Q: The target is nuclear transport factor 2 from Acytosteliaceae, with this sequence: MSADQISRQFLEHYYNTFDADRKALAPLYTPQSVLTWEGKAIQGKDNIINHVSSLPFQNVKRRLNTLDYQPTSNGLMIMATGDLSIDGGNPMKFTHIFHLVNNAGAFNLMNEFLRLNLE

The starting minibinder is: PSPEEIKAMKEFFKKLLAIVKKRKGDDGSVSLEDIMKEYKRFKKAGDVPVDFSDKEAKKLMSPFIMSL

This is the structural model for those sequences.
Amino acid sequence: MSADQISRQFLEHYYNTFDADRKALAPLYTPQSVLTWEGKAIQGKDNIINHVSSLPFQNVKRRLNTLDYQPTSNGLMIMATGDLSIDGGNPMKFTHIFHLVNNAGAFNLMNEFLRLNLE
Amino acid sequence: PSPEEIKAMKEFFKKLLAIVKKRKGDDGSVSLEDIMKEYKRFKKAGDVPVDFSDKEAKKLMSPFIMSL
Repeated sequence: MSADQISRQFLEHYYNTFDADRKALAPLYTPQSVLTWEGKAIQGKDNIINHVSSLPFQNVKRRLNTLDYQPTSNGLMIMATGDLSIDGGNPMKFTHIFHLVNNAGAFNLMNEFLRLNLE
Repeated sequence: PSPEEIKAMKEFFKKLLAIVKKRKGDDGSVSLEDIMKEYKRFKKAGDVPVDFSDKEAKKLMSPFIMSL
């Protein structure tokens, strides 16, 4: 698969899984994974899953505006931008960055940033 | 609104969130609409730190929830 195909399939999987059951994201992460969520660095699979599962909202609606990706020495860096709305709230601009690392033919999500672009 | 007003409202939103979580229990889902319902009750009683419109309060609350 091309980098473009991998990036699009990953985002589809990630967001579909997030929207259906956030705990089901767990297989993507490792004990070394780091999520920086609105400036808060969260290290490790268990901590990351606890964080995203505990956020007080049920529904997210997204519109992806841009998608960029770069192959790295050991995987793929993905940057998505767009709009998101939570529980029928006002749309907010966001940037979401993923670093996927290839481990024996499967990708792990090793580094991740989510930032609302409110400024 | 001033930085102090925004900060006061964010602290107030933490209070509203705690109220909704207590009513729904730890296993209950909390939505932005649940929290806005509580905001409207406090505002009607005159018990809000800053008199934001419901629209302005919801606009401020959405990014706050994402930052928890």

A: Every structure and effect on binding described here is computed, not measured.

Q: The first candidate mutates the binder from K to R at position 21 and I to L at position 65. What happens?

A: Predicted binding is stronger, and this becomes the parent sequence. K21, in the first helix, has no stable contact, whereas R21 hydrogen-bonds to the backbone of target S54, plausibly through its longer reach. L65, in the third helix, keeps isoleucine's hydrophobic contacts with target P56 and I86. Binder L32 also gains I86, and V30 replaces S29 in hydrogen-bonding to target Q58. Neither mutation can be credited alone.

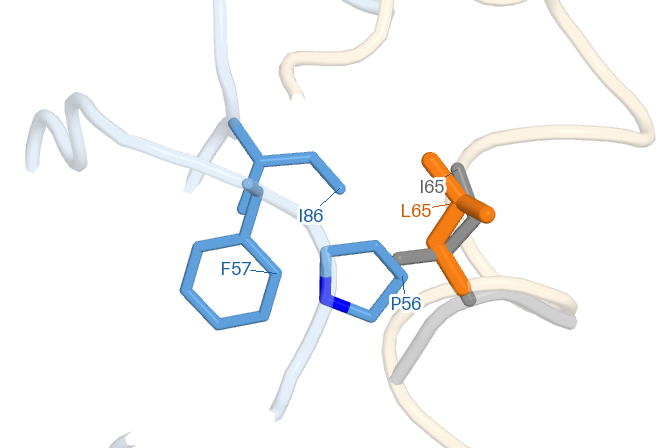
I to L at position 65 beside target P56, F57 and I86, with the old side chain gray, the new orange and the target blue. These views use one predicted model apiece and draw its polar contacts as dashes; the text follows the consensus of the predictions, so the two can differ.

Q: What about L to F at position 32 with S to A at position 62?

A: Computed binding goes down sharply, and no reliable bound arrangement emerges. In the parent, L32 in the second helix touches target I86 and D87, while S62 in the third meets target I86 and M92. Added bulk or the missing hydroxyl could be responsible.

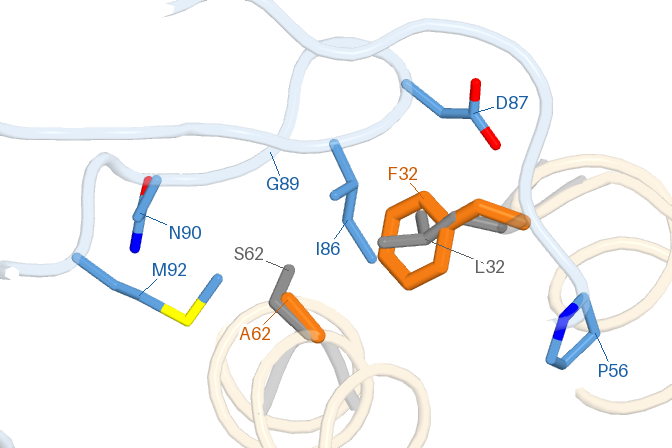
L to F at position 32 and S to A at position 62, with target I86, D87 and M92.

Q: And K to Y at position 58 with S to F at position 62?

A: Predicted affinity decreases greatly, leaving the binder's placement uncertain. Binder K58 only grazes the target's G88 to N90 loop, but S62 lies directly against target I86 and M92, where a ring may be too large.

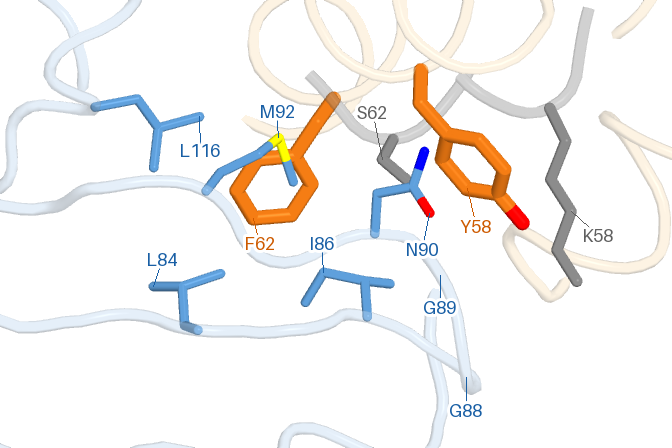
K to Y at position 58 and S to F at position 62, with target I86, N90 and M92.

Q: How does V to Y at position 30 fare with S to R at position 67?

A: It comes out far behind in the prediction. Y30, in a binder loop, still touches target P56 but loses valine's backbone-to-backbone hydrogen bond with target F57. R67 turns serine's hydrogen bond with target E38 into a salt bridge, yet the binder's bonds from R21 to target S54 and L68 to target K40 disappear. The new charge pair apparently cannot compensate.

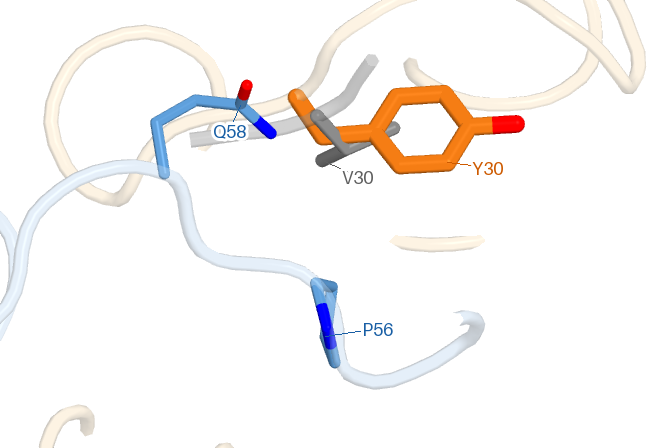
V to Y at position 30, with target P56 and Q58.

Q: Take S to G at position 62 and L to K at position 65.

A: The pair is predicted to be very harmful, with no dependable model of the complex. Glycine may loosen the helix, and lysine puts a charge where leucine meets the target's nonpolar P56 and I86.

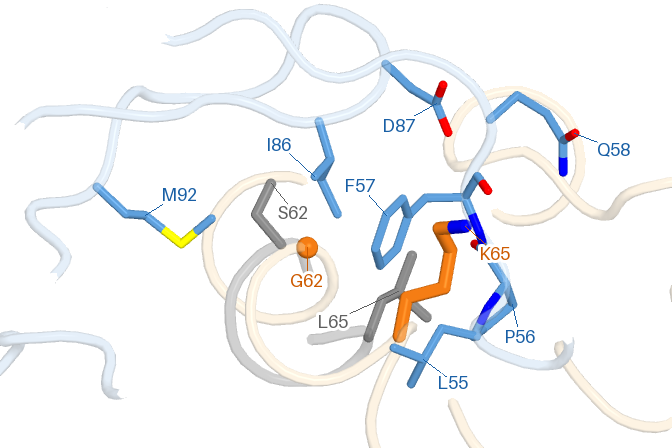
S to G at position 62 and L to K at position 65, overlaid on the parent's pose near target P56, I86 and M92.

Q: What follows from L to G at position 17 and K to V at position 58?

A: Predicted binding is much weaker, and the docking is unresolved. Glycine removes the first-helix side chain that rests on target P56. K58 has little contact to lose, but both replacements are poorer helix formers, so the fold may suffer.

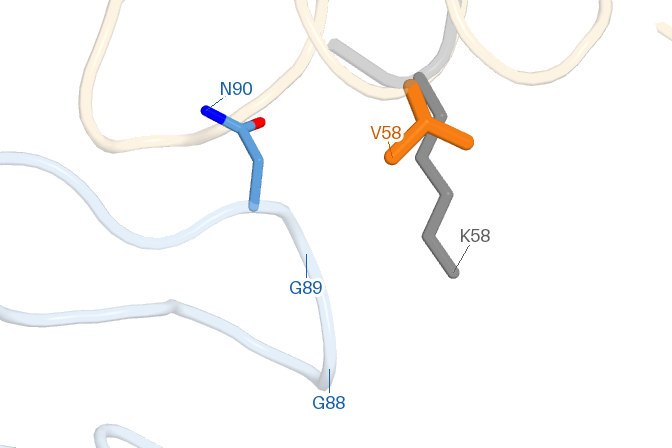
K to V at position 58, overlaid on the parent's pose near target G88, G89 and N90.

Q: Suppose K goes to L at position 58 and L to E at position 65.

A: Computed binding falls steeply, with no trustworthy placement. Position 58 is peripheral in the parent, so the likelier cause is the charge at 65: like lysine, glutamate suits target P56 and I86 poorly.

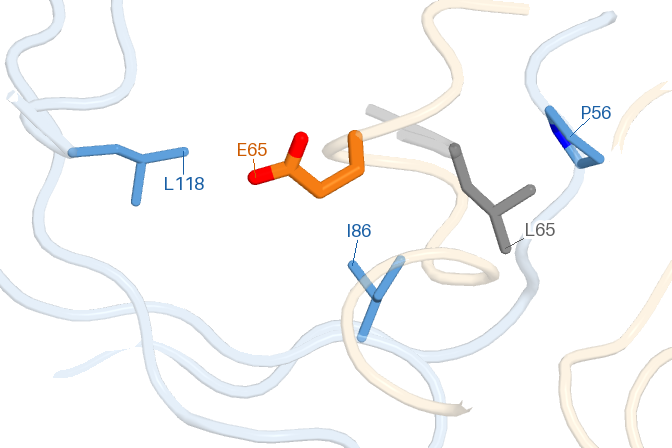
L to E at position 65, overlaid on the parent's pose near target P56, I86 and L118.

Q: How about R to Q at position 21 and L to A at position 32?

A: Predicted affinity drops a long way. Q21 lacks arginine's hydrogen bond to target S54. A32 keeps its backbone bond to target D87 but no longer reaches I86. Both shorter side chains give something up, and their shares cannot be separated.

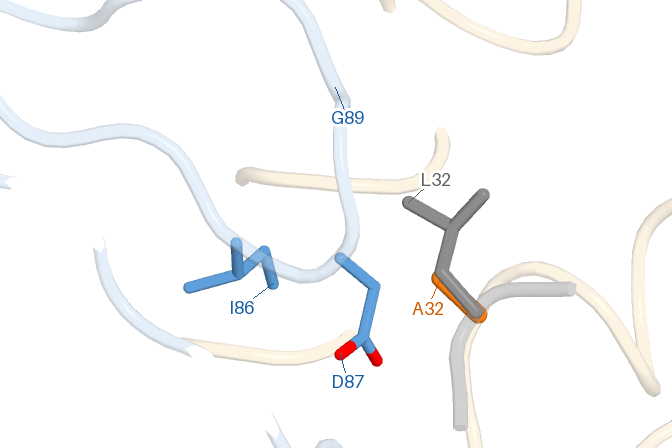
L to A at position 32, with target I86, D87 and G89.

Q: What does L to F at both positions 32 and 65 do?

A: Predicted binding is weaker. F32 retains leucine's contacts with target I86 and D87, so the ring can fit there. F65 keeps target P56 but loses I86, hinting at a poorer shape match. The binder's loop also trades V30's hydrogen bond to target Q58 for one from S29.

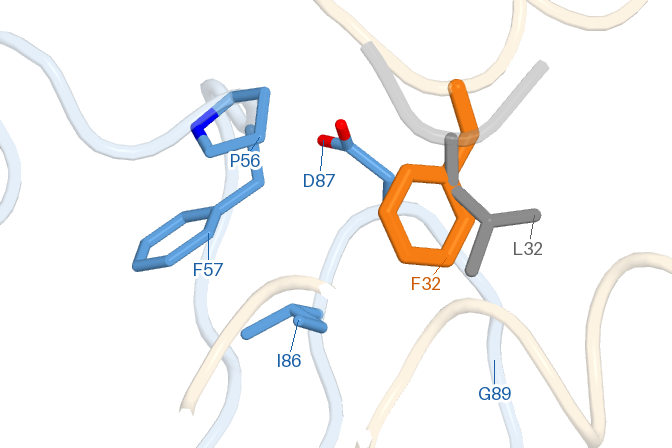
L to F at position 32, with target P56, I86 and D87.

Q: And S to P at position 29 with S to E at position 62?

A: Predicted affinity increases, making this the parent sequence. P29 lies against target Q58 as serine does, and may stiffen the binder's loop. E62 leaves target I86, keeps M92 and reaches G89 and N90, hydrogen-bonding to N90, including its backbone. That polar loop plausibly suits a long hydrogen-bond acceptor, though proline may contribute too. The gain comes despite binder L32 losing I86.

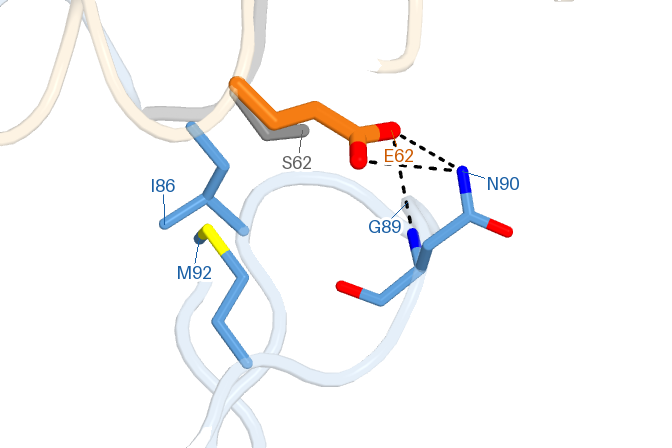
S to E at position 62, with target I86, G89, N90 and M92.

Q: Next is P to R at position 63 with L to Q at position 68.

A: This comes out ahead in the prediction and is carried forward. R63 keeps proline's contact with target L118 but loses M92. Q68, at the binder's tip, stays on target P56 without leucine's backbone bond to K40, and binder S67 stops packing against target E38. These losses do not explain the gain; removing proline might help the third helix.

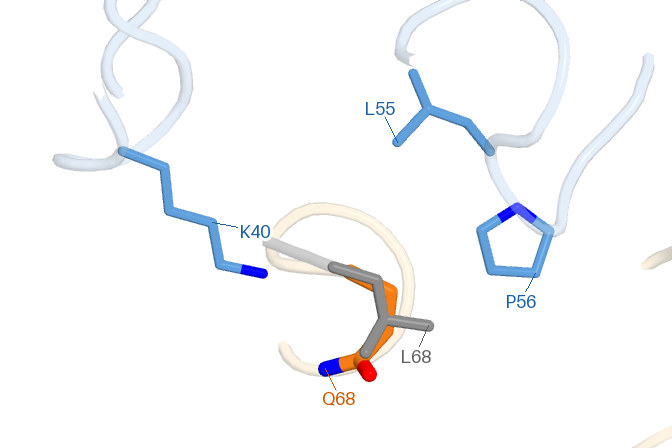
L to Q at position 68, with target K40, L55 and P56.

Q: What comes of S to T at position 31 and D to K at position 47?

A: Computed binding goes down. S31 only brushes the target, while T31 settles against target D87; binder position 47 has no lasting contact either way. Neighboring V30 loses its backbone bond to target Q58, so a disturbed loop may be the cost.

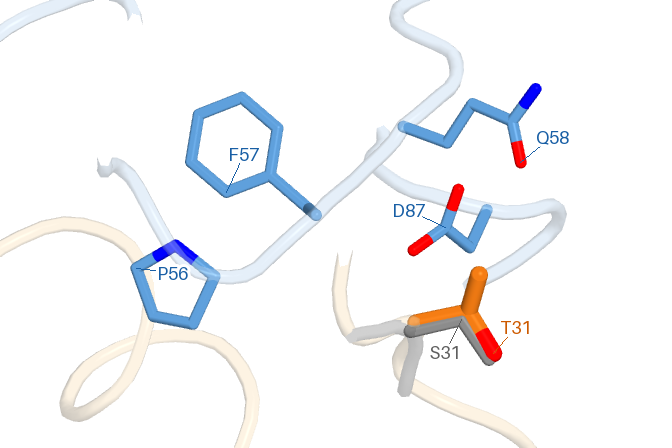
S to T at position 31, with target P56, F57, Q58 and D87.

Q: Consider S to K at position 31 and E to T at position 62.

A: Together they are predicted to be strongly harmful. K31 gains target Q58 and D87, but V30 again loses its bond to Q58. T62 returns to target I86 and M92, apparently too short for glutamate's hydrogen bonds with N90.

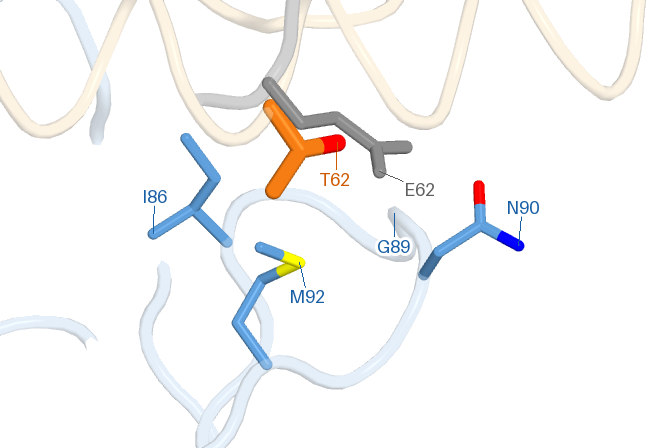
E to T at position 62, with target I86, G89, N90 and M92.

Q: What about L to M at position 17 and K to E at position 58?

A: Predicted binding is far weaker. M17 still meets target P56, and position 58 merely shifts from skimming target G89 to skimming N90. The contacts do not account for the drop, though reversing a charge near target D87 could matter.

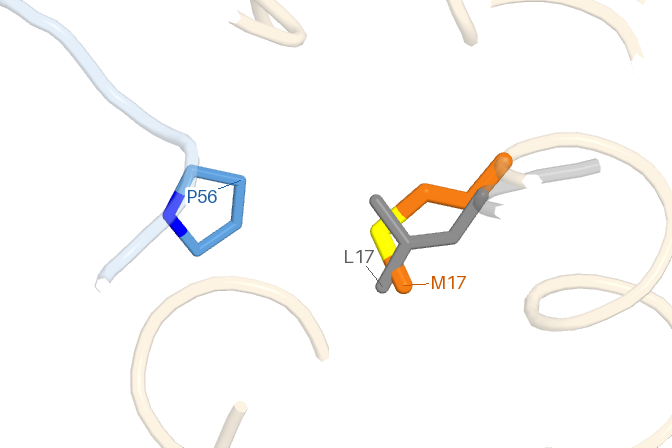
L to M at position 17, with target P56.

Q: And L to E at position 17 with L to Y at position 65?

A: The candidate lands well behind in the prediction. E17 keeps target P56 but brings a charge to its nonpolar ring. Y65, like phenylalanine, loses target I86. Binder L32 and I35 gain contacts, while E62 stops packing against target N90 and M92 and Q68 leaves P56, suggesting a shifted fit.

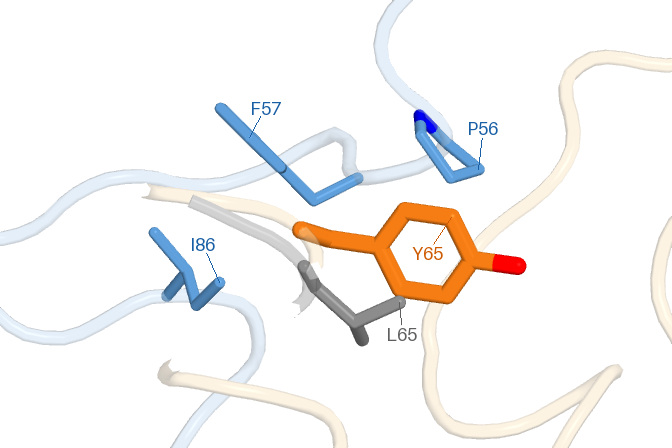
L to Y at position 65, with target P56, F57 and I86.

Q: How does L to K at position 17 do with L to F at position 32?

A: Predicted affinity decreases sharply, and no convincing complex forms. L17 normally rests on target P56 and L32 on target D87. Since F32 keeps its contacts in an earlier candidate, the charge at 17 is the stronger suspect.

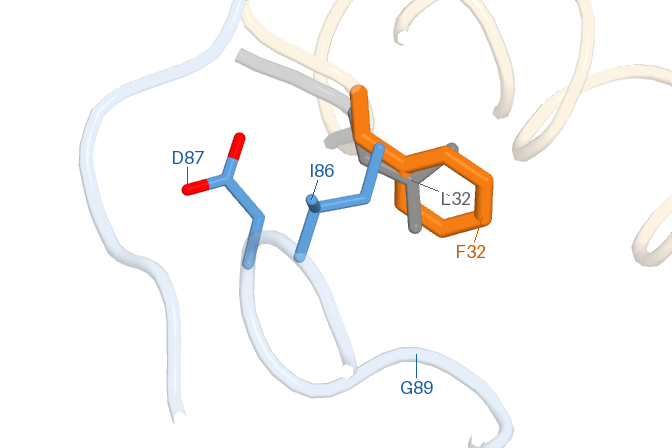
L to F at position 32, with target I86, D87 and G89.

Q: What about R to H at position 21 and E to L at position 62?

A: Computed binding goes down heavily, without a credible docking. Histidine may fall short of target S54, and leucine's side chain cannot reproduce glutamate's hydrogen bonding to target N90.

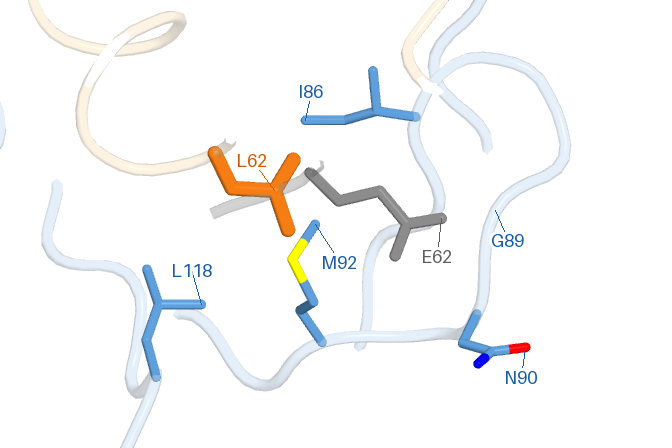
E to L at position 62, with target I86, G89, N90 and M92.

Q: Which design is best overall?

A: The parent carrying R21, P29, E62, R63, L65 and Q68, whose predicted binding is far stronger than the starting design's, with a confidently modelled interface: PSPEEIKAMKEFFKKLLAIVRKRKGDDGPVSLEDIMKEYKRFKKAGDVPVDFSDKEAKKLMERFLMSQ

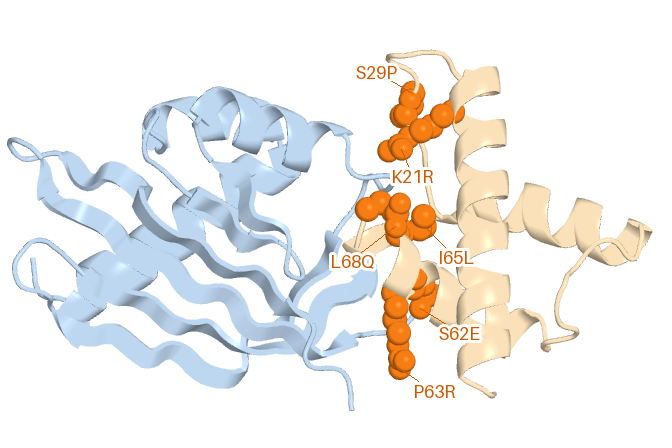
The final complex, target pale blue and binder pale orange, with side chains that differ from the start as orange spheres.

Q: What does this target want from a binder?

A: The predictions favor medium-sized hydrophobic side chains around target P56 and I86: binder L17 and V30 on P56, and L65 touching both. Binder M66, never varied, lies against target W37, F57, L84, I86 and L116.

Around that patch, they favor long polar side chains, R21 for target S54 and E62 for target N90, plus backbone hydrogen bonds from V30 to target F57 and Q58 and from L32 to target D87. P29, R63 and Q68 line the edges.

They disfavor charges at binder positions 17 and 65, aromatic rings at 30 and 65, shorter replacements for R21 or E62, and changes to S31 or K58 despite their slight contacts. All mutations come in pairs, so each single-position preference remains an inference.